The target was the transcription antitermination protein NusB from Verrucomicrobiota.

Target sequence: MGKRREGREAAVQYLFSCDMHSEAQESQLETFWTLHTAKAGTRQYAETLIKGVLQHQTAIDEHIRGCLVNFSFERLSTVDRNVLRMAVHELLHCPEVPAPVVLNEAIEVAKALSAGESGSFVNGVLDRLAKKLRPNEPRHSRPAPAPNQDSEPGEAHQIQNRE

Starting minibinder sequence: SLREEYERRVEEIIREETEGLEKNLVYVGDQYLEHRREAREKGSKELEKKAKRLFLTFRLLAIYHFIGSLLERLVNAYEDYRRKLAQ

A model of the two together, with the target as the first chain:
């Protein structure tokens, strides 16, 4: 599973860089891979995720907006926003990946790419997304309830970081 | 003239990409300083090293994205100019 975890991390890193620019979001992939040493399988897996997110980004962002409570999409950290985009893409378009796996992978990628409390915030939003997007799939494989603080500045690390 | 239009487009592209990079680097730096402060308040050397590693990683990504985007846009602007000249 290292290939798929590494591919997800690379995808979020690339999407992070794209989020800060206005044009040609897929066209930078060749440059990205000249800077990241990755096996062909890892690159292929990452590119599948990247292209799926970019192709469906408007619809993906609408799903995320619908699952935020008292928190604006524009106030998400760039890491959290792109982890959520990748997870929504997998929930919608990758039925071979079980929802518990999508959620766990997203949480672990958010933890790897953030020094803050991203994992617990992301977990709360992901639970709502999985409930909405995969309503007939069980999600009880995750034992620890993260604080679900979507509406209050008590988890303010991400709220204070404007995009 | 077509040449003057092309030259203005090149200047616009460079300005836009440079401004975008500056904003991205400020954002990445601000995130680093905030997380470094938090790590030091917790007395966690591991979190401090992580914040620095992520800073260096995302800074590098912002710079390389800028290079790729700039080159692509400049090539496209030149190709458009050459296409108009052939008309």
């Amino acid at each position: 599973m290292g290939k798929r975890r590494e591919g997800r991390e690379a995808a979020v890193q690339y999407l992070f860089s794209c989020d800060m620019h206005s044009e040609a979001q897929e066209s930078q992939l060749e440059t990205f891979w000249t800077l990241h040493t990755a096996k062909a399988g890892t690159r292929q897996y990452a590119e599948t995720l990247i292209k799926g997110v970019l192709q469906h980004q408007t619809a993906i962002d609408e799903h995320i907006r619908g699952c935020l409570v008292n928190f604006s999409f524009e106030r998400l950290s760039t890491v959290d926003r792109n982890v959520l985009r990748m997870a929504v893409h997998e929930l919608l378009h990758c039925p071979e990946v079980p929802a518990p796996v999508v959620l766990n992978e997203a949480i672990e990628v958010a933890k790897a790419l953030s020094a803050g409390e991203s994992g617990s915030f992301v977990n709360g939003v992901l639970d709502r997304l999985a409930k909405k997007l995969r309503p007939n799939e069980p999600r009880h494989s995750r034992p620890a309830p993260a604080p679900n603080q979507d509406s209050e500045p008590g988890e303010a690390h991400q709220i204070q970081n404007r995009e | 003239s077509l040449r003057e239009e092309y030259e203005r487009r090149v200047e616009e592209i460079i300005r836009e990409e440079t401004e975008g990079l500056e904003k991205n680097l400020v954002y990445v730096g601000d995130q680093y300083l905030e997380h470094r402060r938090e790590a030091r308040e917790k007395g966690s050397k591991e979190l401090e090293k992580k914040a620095k590693r992520l800073f260096l990683t995302f800074r590098l990504l912002a710079i390389y994205h800028f290079i790729g985007s700039l080159l692509e846009r400049l090539v496209n602007a030149y190709e458009d100019y050459r296409r108009k000249l052939a008309q």

Every structure here was computed, and every binding outcome was inferred from those models rather than measured.

## Variant 1: Arg53Pro

Arg53, in the binder's second helix, had no consistent contact with the target. The Arg53Pro variant was predicted to bind less strongly than the starting design, which remained the incumbent. It could not be placed reliably on NusB. Proline lacks the backbone NH needed for helical hydrogen bonding, so it probably distorted the helix that presented much of the binding surface.

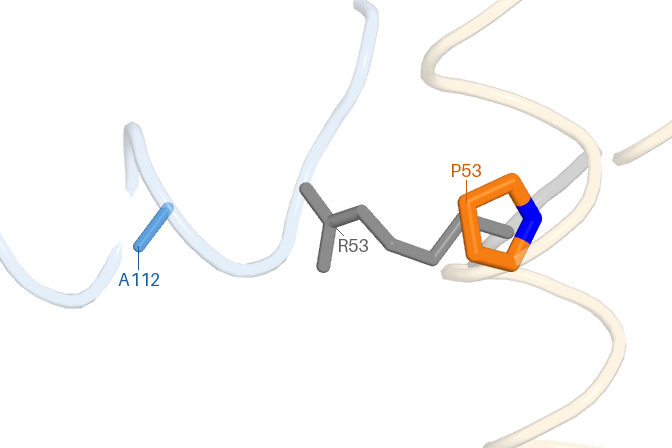
Arg53Pro overlaid on the earlier design's pose near target Ala112, with the old side chain in gray, the new one in orange and target residues in blue. Here and below, any dashes link polar atoms that lie close in one sampled model; the discussion ignores those that don't recur across predictions.

## Variant 2: Glu34Gly/Leu54Ala/Phe58Arg

Binder Glu34 only grazed the target's tail, while Leu54 lay against target Leu113, Ser114 and Ala115, and Phe58 against target Phe16 and Val79. With all three mutated, the predicted outcome was a decline in binding, and no trustworthy bound arrangement emerged. Shrinking the leucine, putting a charge on a hydrophobic patch and loosening the first helix with glycine could each have contributed.

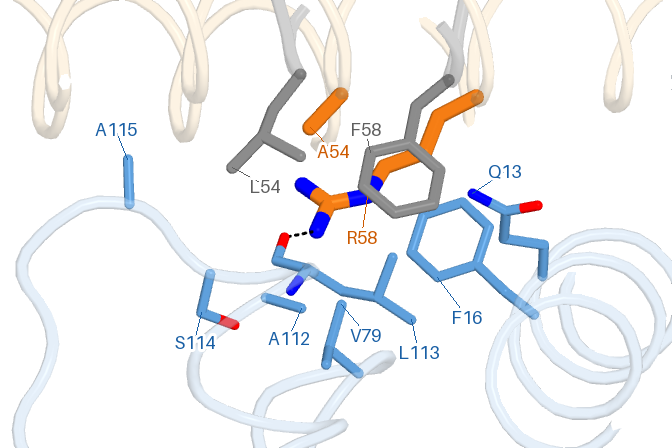
Phe58Arg and Leu54Ala, with target residues including Phe16, Val79 and Leu113.

## Variant 3: His35Glu

His35, in the binder's first helix, rested against Ala115 in a target loop. His35Glu was predicted to improve binding greatly, and this variant became the incumbent. The glutamate kept that contact and added hydrogen bonds to target Ser114 and the Ala115 backbone, although binder Leu61 lost touch with target His36. A carboxylate is a good acceptor for a loop's exposed hydroxyl and NH groups, which likely explained the gain.

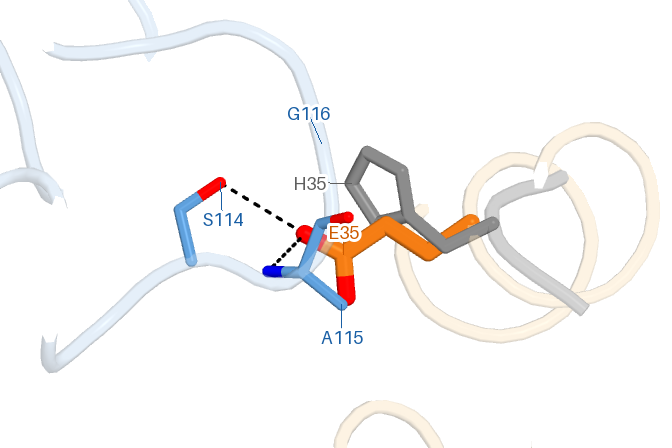
His35Glu beside target Ser114, Ala115 and Gly116.

## Variant 4: Leu61Ile

Leu61, in the binder's second helix, contacted target Gln13 and Phe32. The computed effect of Leu61Ile on binding was about neutral, so the incumbent stayed. Isoleucine kept both partners and also reached target Leu35, while binder Phe58 picked up target Leu113. The site apparently accepted either isomer, and the extra contacts brought no clear benefit.

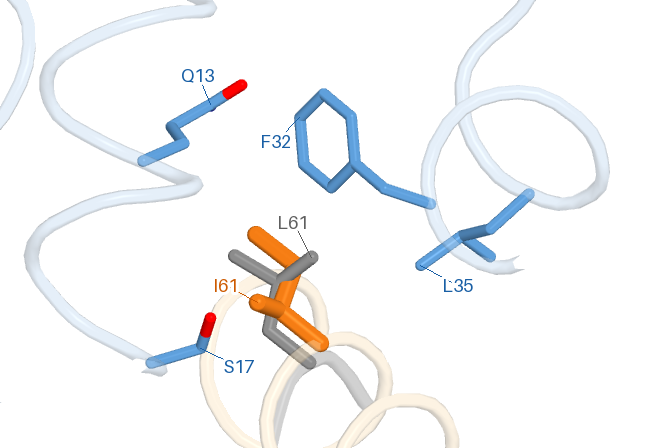
Leu61Ile among target Gln13, Ser17, Phe32 and Leu35.

## Variant 5: Asn24Ser/Tyr27Phe/Tyr64Lys

Binder Asn24 touched target Met20 and hydrogen-bonded to its backbone. Binder Tyr27 lay against target Phe16, Met20 and Thr78, hydrogen-bonding to the threonine's side chain and backbone, and binder Tyr64 covered target Thr31 and Leu35. The triple variant was modelled as binding far less strongly than the incumbent.

Ser24 and Phe27 kept their packing but lost the hydrogen bonds. Lys64 gave up target Thr31 while bonding to the Leu35 backbone, and binder His65 lost target Cys18 and Gln28. The missing hydroxyl at 27 and ring at 64 were both plausible causes, but neither was tested alone.

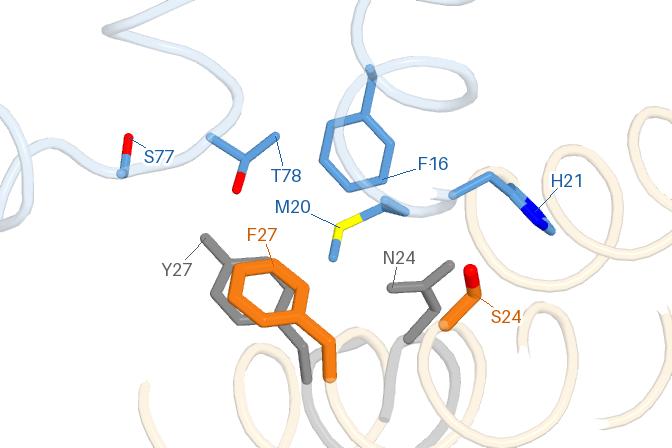
Tyr27Phe and Asn24Ser, with target residues including Phe16, Met20 and Thr78.

## Variant 6: Asn24Ser/Tyr27Phe/His65Asp

The same two mutations near target Met20 and Thr78 came with a change at binder His65, which nestled among target Ser17, Cys18, His21 and Gln28. The result was a steep decline in predicted binding, with no dependable model of the complex. Aspartate is shorter than histidine and costly to bury, so it may have compounded the removal of the Tyr27 hydroxyl.

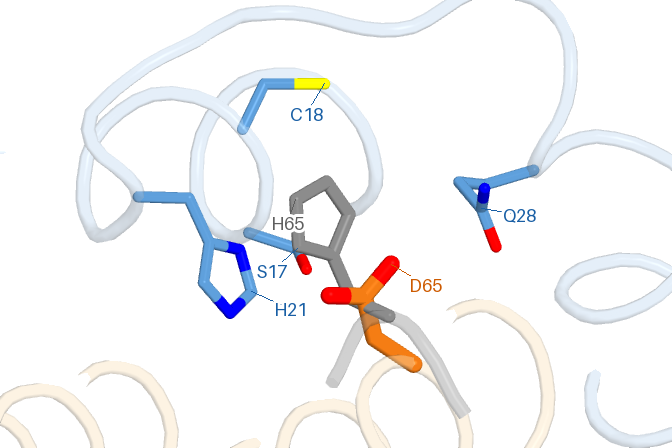
His65Asp among target Ser17, Cys18, His21 and Gln28.

## Variant 7: Leu54His

In the incumbent, binder Leu54 sat against target Leu113 and Ser114, where a helix gives way to a loop. Leu54His was expected to impair binding severely. The binder's position became uncertain, suggesting that a flat, polar imidazole was a poor substitute for an aliphatic side chain at this spot.

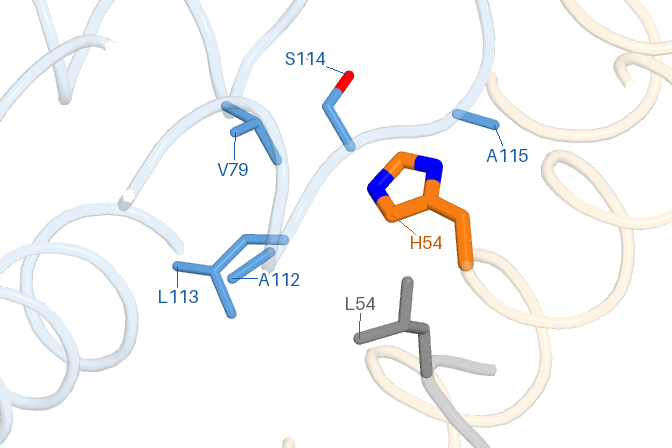
Leu54His near target Val79 and the stretch from Ala112 to Ala115.

## Variant 8: Val26Glu/Val28Ile/Leu61Ile

Binder Val26 had no regular partner on the target, Val28 touched target Phe16, and Leu61 met target Gln13 and Phe32. The combined effect on predicted binding was favorable, and all three mutations entered the incumbent.

Glu26 stayed off the interface, Ile28 still touched target Phe16, and Ile61 again added target Leu35. Since Leu61Ile alone had been about neutral, the gain probably involved the other mutations. Ile28 may have fitted the aromatic ring more snugly, or glutamate may have suited the helix better than valine, but the contacts did not settle it.

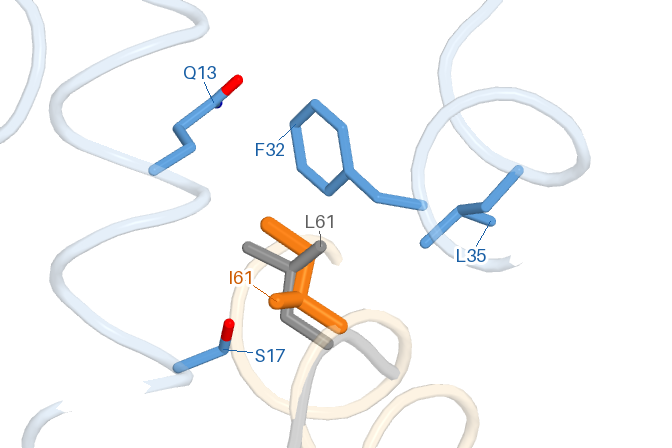
The Leu61Ile mutation of this variant, with target Gln13, Ser17, Phe32 and Leu35.

## Variant 9: Asn24Ala

Binder Asn24 still leaned on target Met20 and hydrogen-bonded to its backbone. The Asn24Ala variant was predicted to bind more strongly than the incumbent and replaced it.

Alanine kept the packing without the hydrogen bond. Elsewhere, binder Phe58, His65 and Phe66 gained contacts with target Gln13, Tyr14 and His21, respectively, while binder Lys50 lost target Ala115. Alanine favors helices much more than asparagine does, and its small size may have let the binder settle closer.

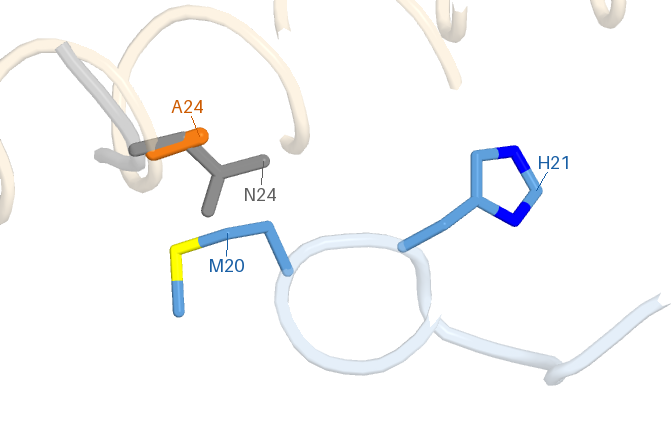
Asn24Ala next to target Met20 and His21.

## Variant 10: Ala51Ile

Ala51, in the binder's second helix, only brushed target Ala115. Changing it to isoleucine brought a large decline in computed binding, and the model found no convincing placement. A bulky, branched side chain probably crowded the target loop or the binder's own neighboring helix. A light contact need not mean there is room to spare.

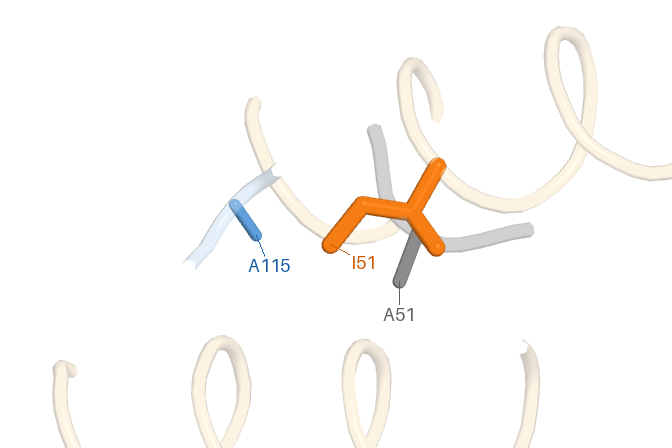
Ala51Ile beside target Ala115.

## Variant 11: Ile28Phe/Ile61Ala/Phe66Leu

Binder Ile28 contacted target Phe16, Ile61 sat among target Gln13, Phe32 and Leu35, and Phe66 lay over target Met20 and His21. Together, the three mutations were predicted to impair binding badly. With no reliable complex to inspect, the cause stayed open, but crowding at 28 and lost packing at 61 and 66 were reasonable guesses.

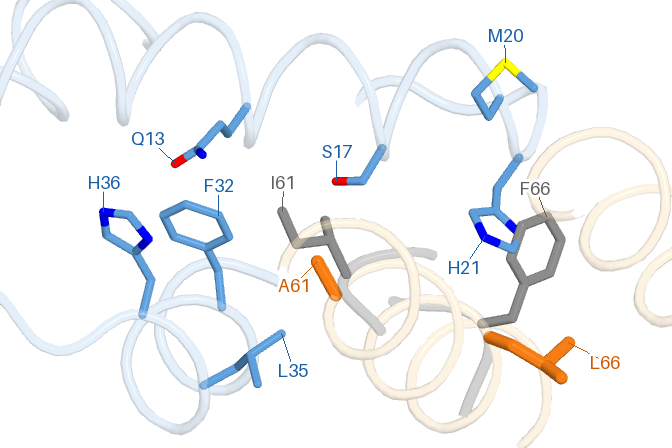
Ile61Ala and Phe66Leu, with target residues including Met20, His21, Phe32 and Leu35.

## Variant 12: Phe66Asn

Here binder Phe66, the partner of target Met20 and His21, was mutated alone. The modelled effect of Phe66Asn on binding was detrimental. Asparagine left target Met20 and scarcely reached His21. Binder Glu17 also stopped packing against that histidine and binder His65 lost target Tyr14, although binder Lys50 regained target Ala115. The small amide probably could not replace the ring's broad nonpolar surface.

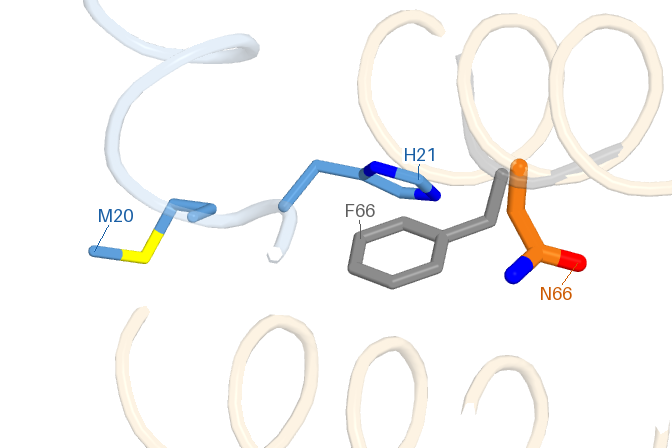
Phe66Asn with target Met20 and His21.

## Variant 13: Ile61Trp/Gly68Gln/Glu72Leu

Binder Ile61 occupied its site by target Gln13, Phe32 and Leu35, Gly68 skimmed target Gln28 and Thr31, and Glu72 hydrogen-bonded to target Ser27 and Gln28. This variant was computed to bind far less strongly than the incumbent, and its binding mode was unresolved. Larger side chains at 61 and 68 may have pushed the helix off the target, and a leucine side chain at 72 could not form hydrogen bonds.

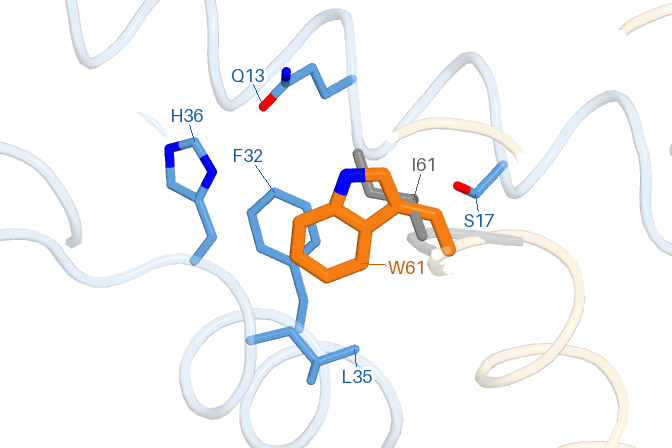
Ile61Trp among target Gln13, Ser17, Phe32, Leu35 and His36.

## Variant 14: Ala24Ser/Tyr27Phe/His65Asp

Binder Ala24 touched target Met20, and Tyr27 engaged target Phe16, Met20 and Thr78. Binder His65 hydrogen-bonded to target Ser17, surrounded by target Tyr14, Cys18, His21 and Gln28. Mutating all three produced a sharp fall in predicted binding.

Ser24 and Phe27 touched only target Met20. Asp65 hydrogen-bonded to target His21 and kept Gln28, but lost the rest of the pocket. Binder Glu17 also parted from target His21, and binder Phe58 from target Leu113. The new hydrogen bond apparently could not offset losses spread across the interface.

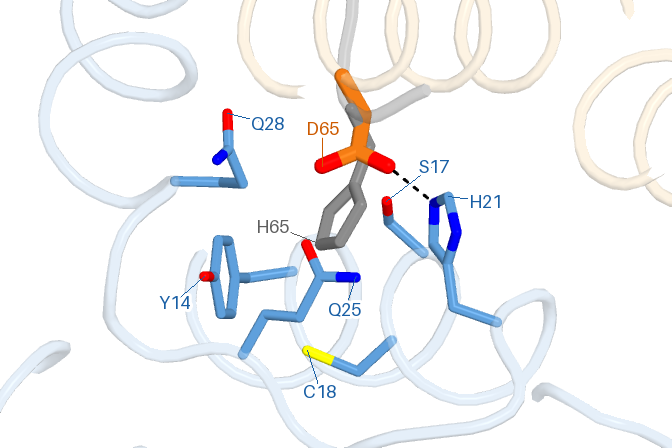
His65Asp, with target residues including Tyr14, Ser17, Cys18, His21 and Gln28.

## Variant 15: Glu17Lys/His65Phe/Glu72Asp

All three original binder residues made hydrogen bonds: Glu17 to target His21, His65 to target Ser17, and Glu72 to target Ser27 and Gln28. The combination was expected to weaken binding greatly, and it gave no well-defined complex. Reversing the charge at 17, removing the ring nitrogens at 65 and shortening the reach at 72 could each have disrupted those bonds.

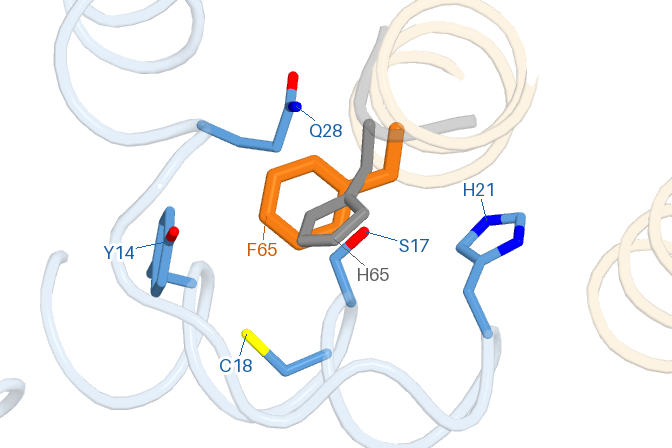
His65Phe among target Tyr14, Ser17, Cys18, His21 and Gln28.

## The best design and what the predictions favor

The best design was variant 9, which carried Asn24Ala/Val26Glu/Val28Ile/His35Glu/Leu61Ile and was predicted to bind far better than the start.

Final sequence: SLREEYERRVEEIIREETEGLEKALEYIGDQYLEERREAREKGSKELEKKAKRLFLTFRLIAIYHFIGSLLERLVNAYEDYRRKLAQ

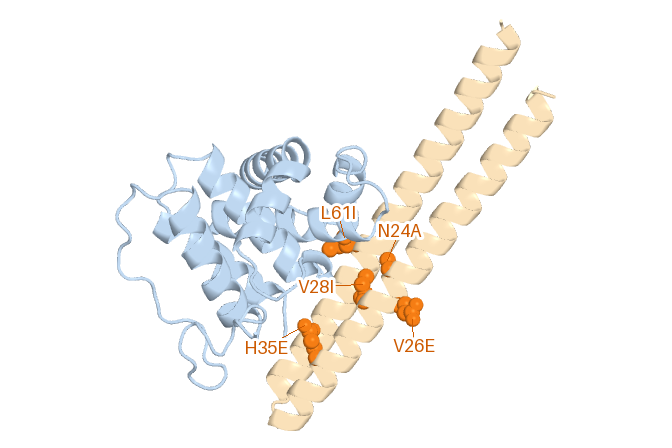
The final complex, with the target in pale blue, the binder in pale orange and side chains that differ from the start as orange spheres.

The predictions favored a closely fitted hydrophobic center. On the binder, that meant leucine at 54 against target Leu113, leucine or isoleucine at 61 by target Phe32, and phenylalanine at 66 over target Met20 and His21. Binder Ile28 and Phe58 covered target Phe16, and binder Tyr64 covered target Thr31 and Leu35. Alanine did better than asparagine at binder position 24 and much better than isoleucine at 51.

Around that center, the models favored well-placed hydrogen bonds, most clearly from binder Glu35 to the target's Ser114 and Ala115. Nearby, binder Lys42 paired with target Glu117 and binder Lys50 bonded to the target backbone, though neither was varied. The best design also kept binder Tyr27 on target Thr78, His65 on target Ser17, Glu17 on target His21, and Glu72 on target Ser27 and Gln28. Those four positions, like 28, 58 and 64, were only mutated in combinations, so their individual requirements were less certain.

The predictions argued against proline within the binder's second helix, bulk at 51, and polar replacements at 54 or 66. They also disfavored combinations that markedly resized the central side chains or stripped the hydrogen-bonding groups around them.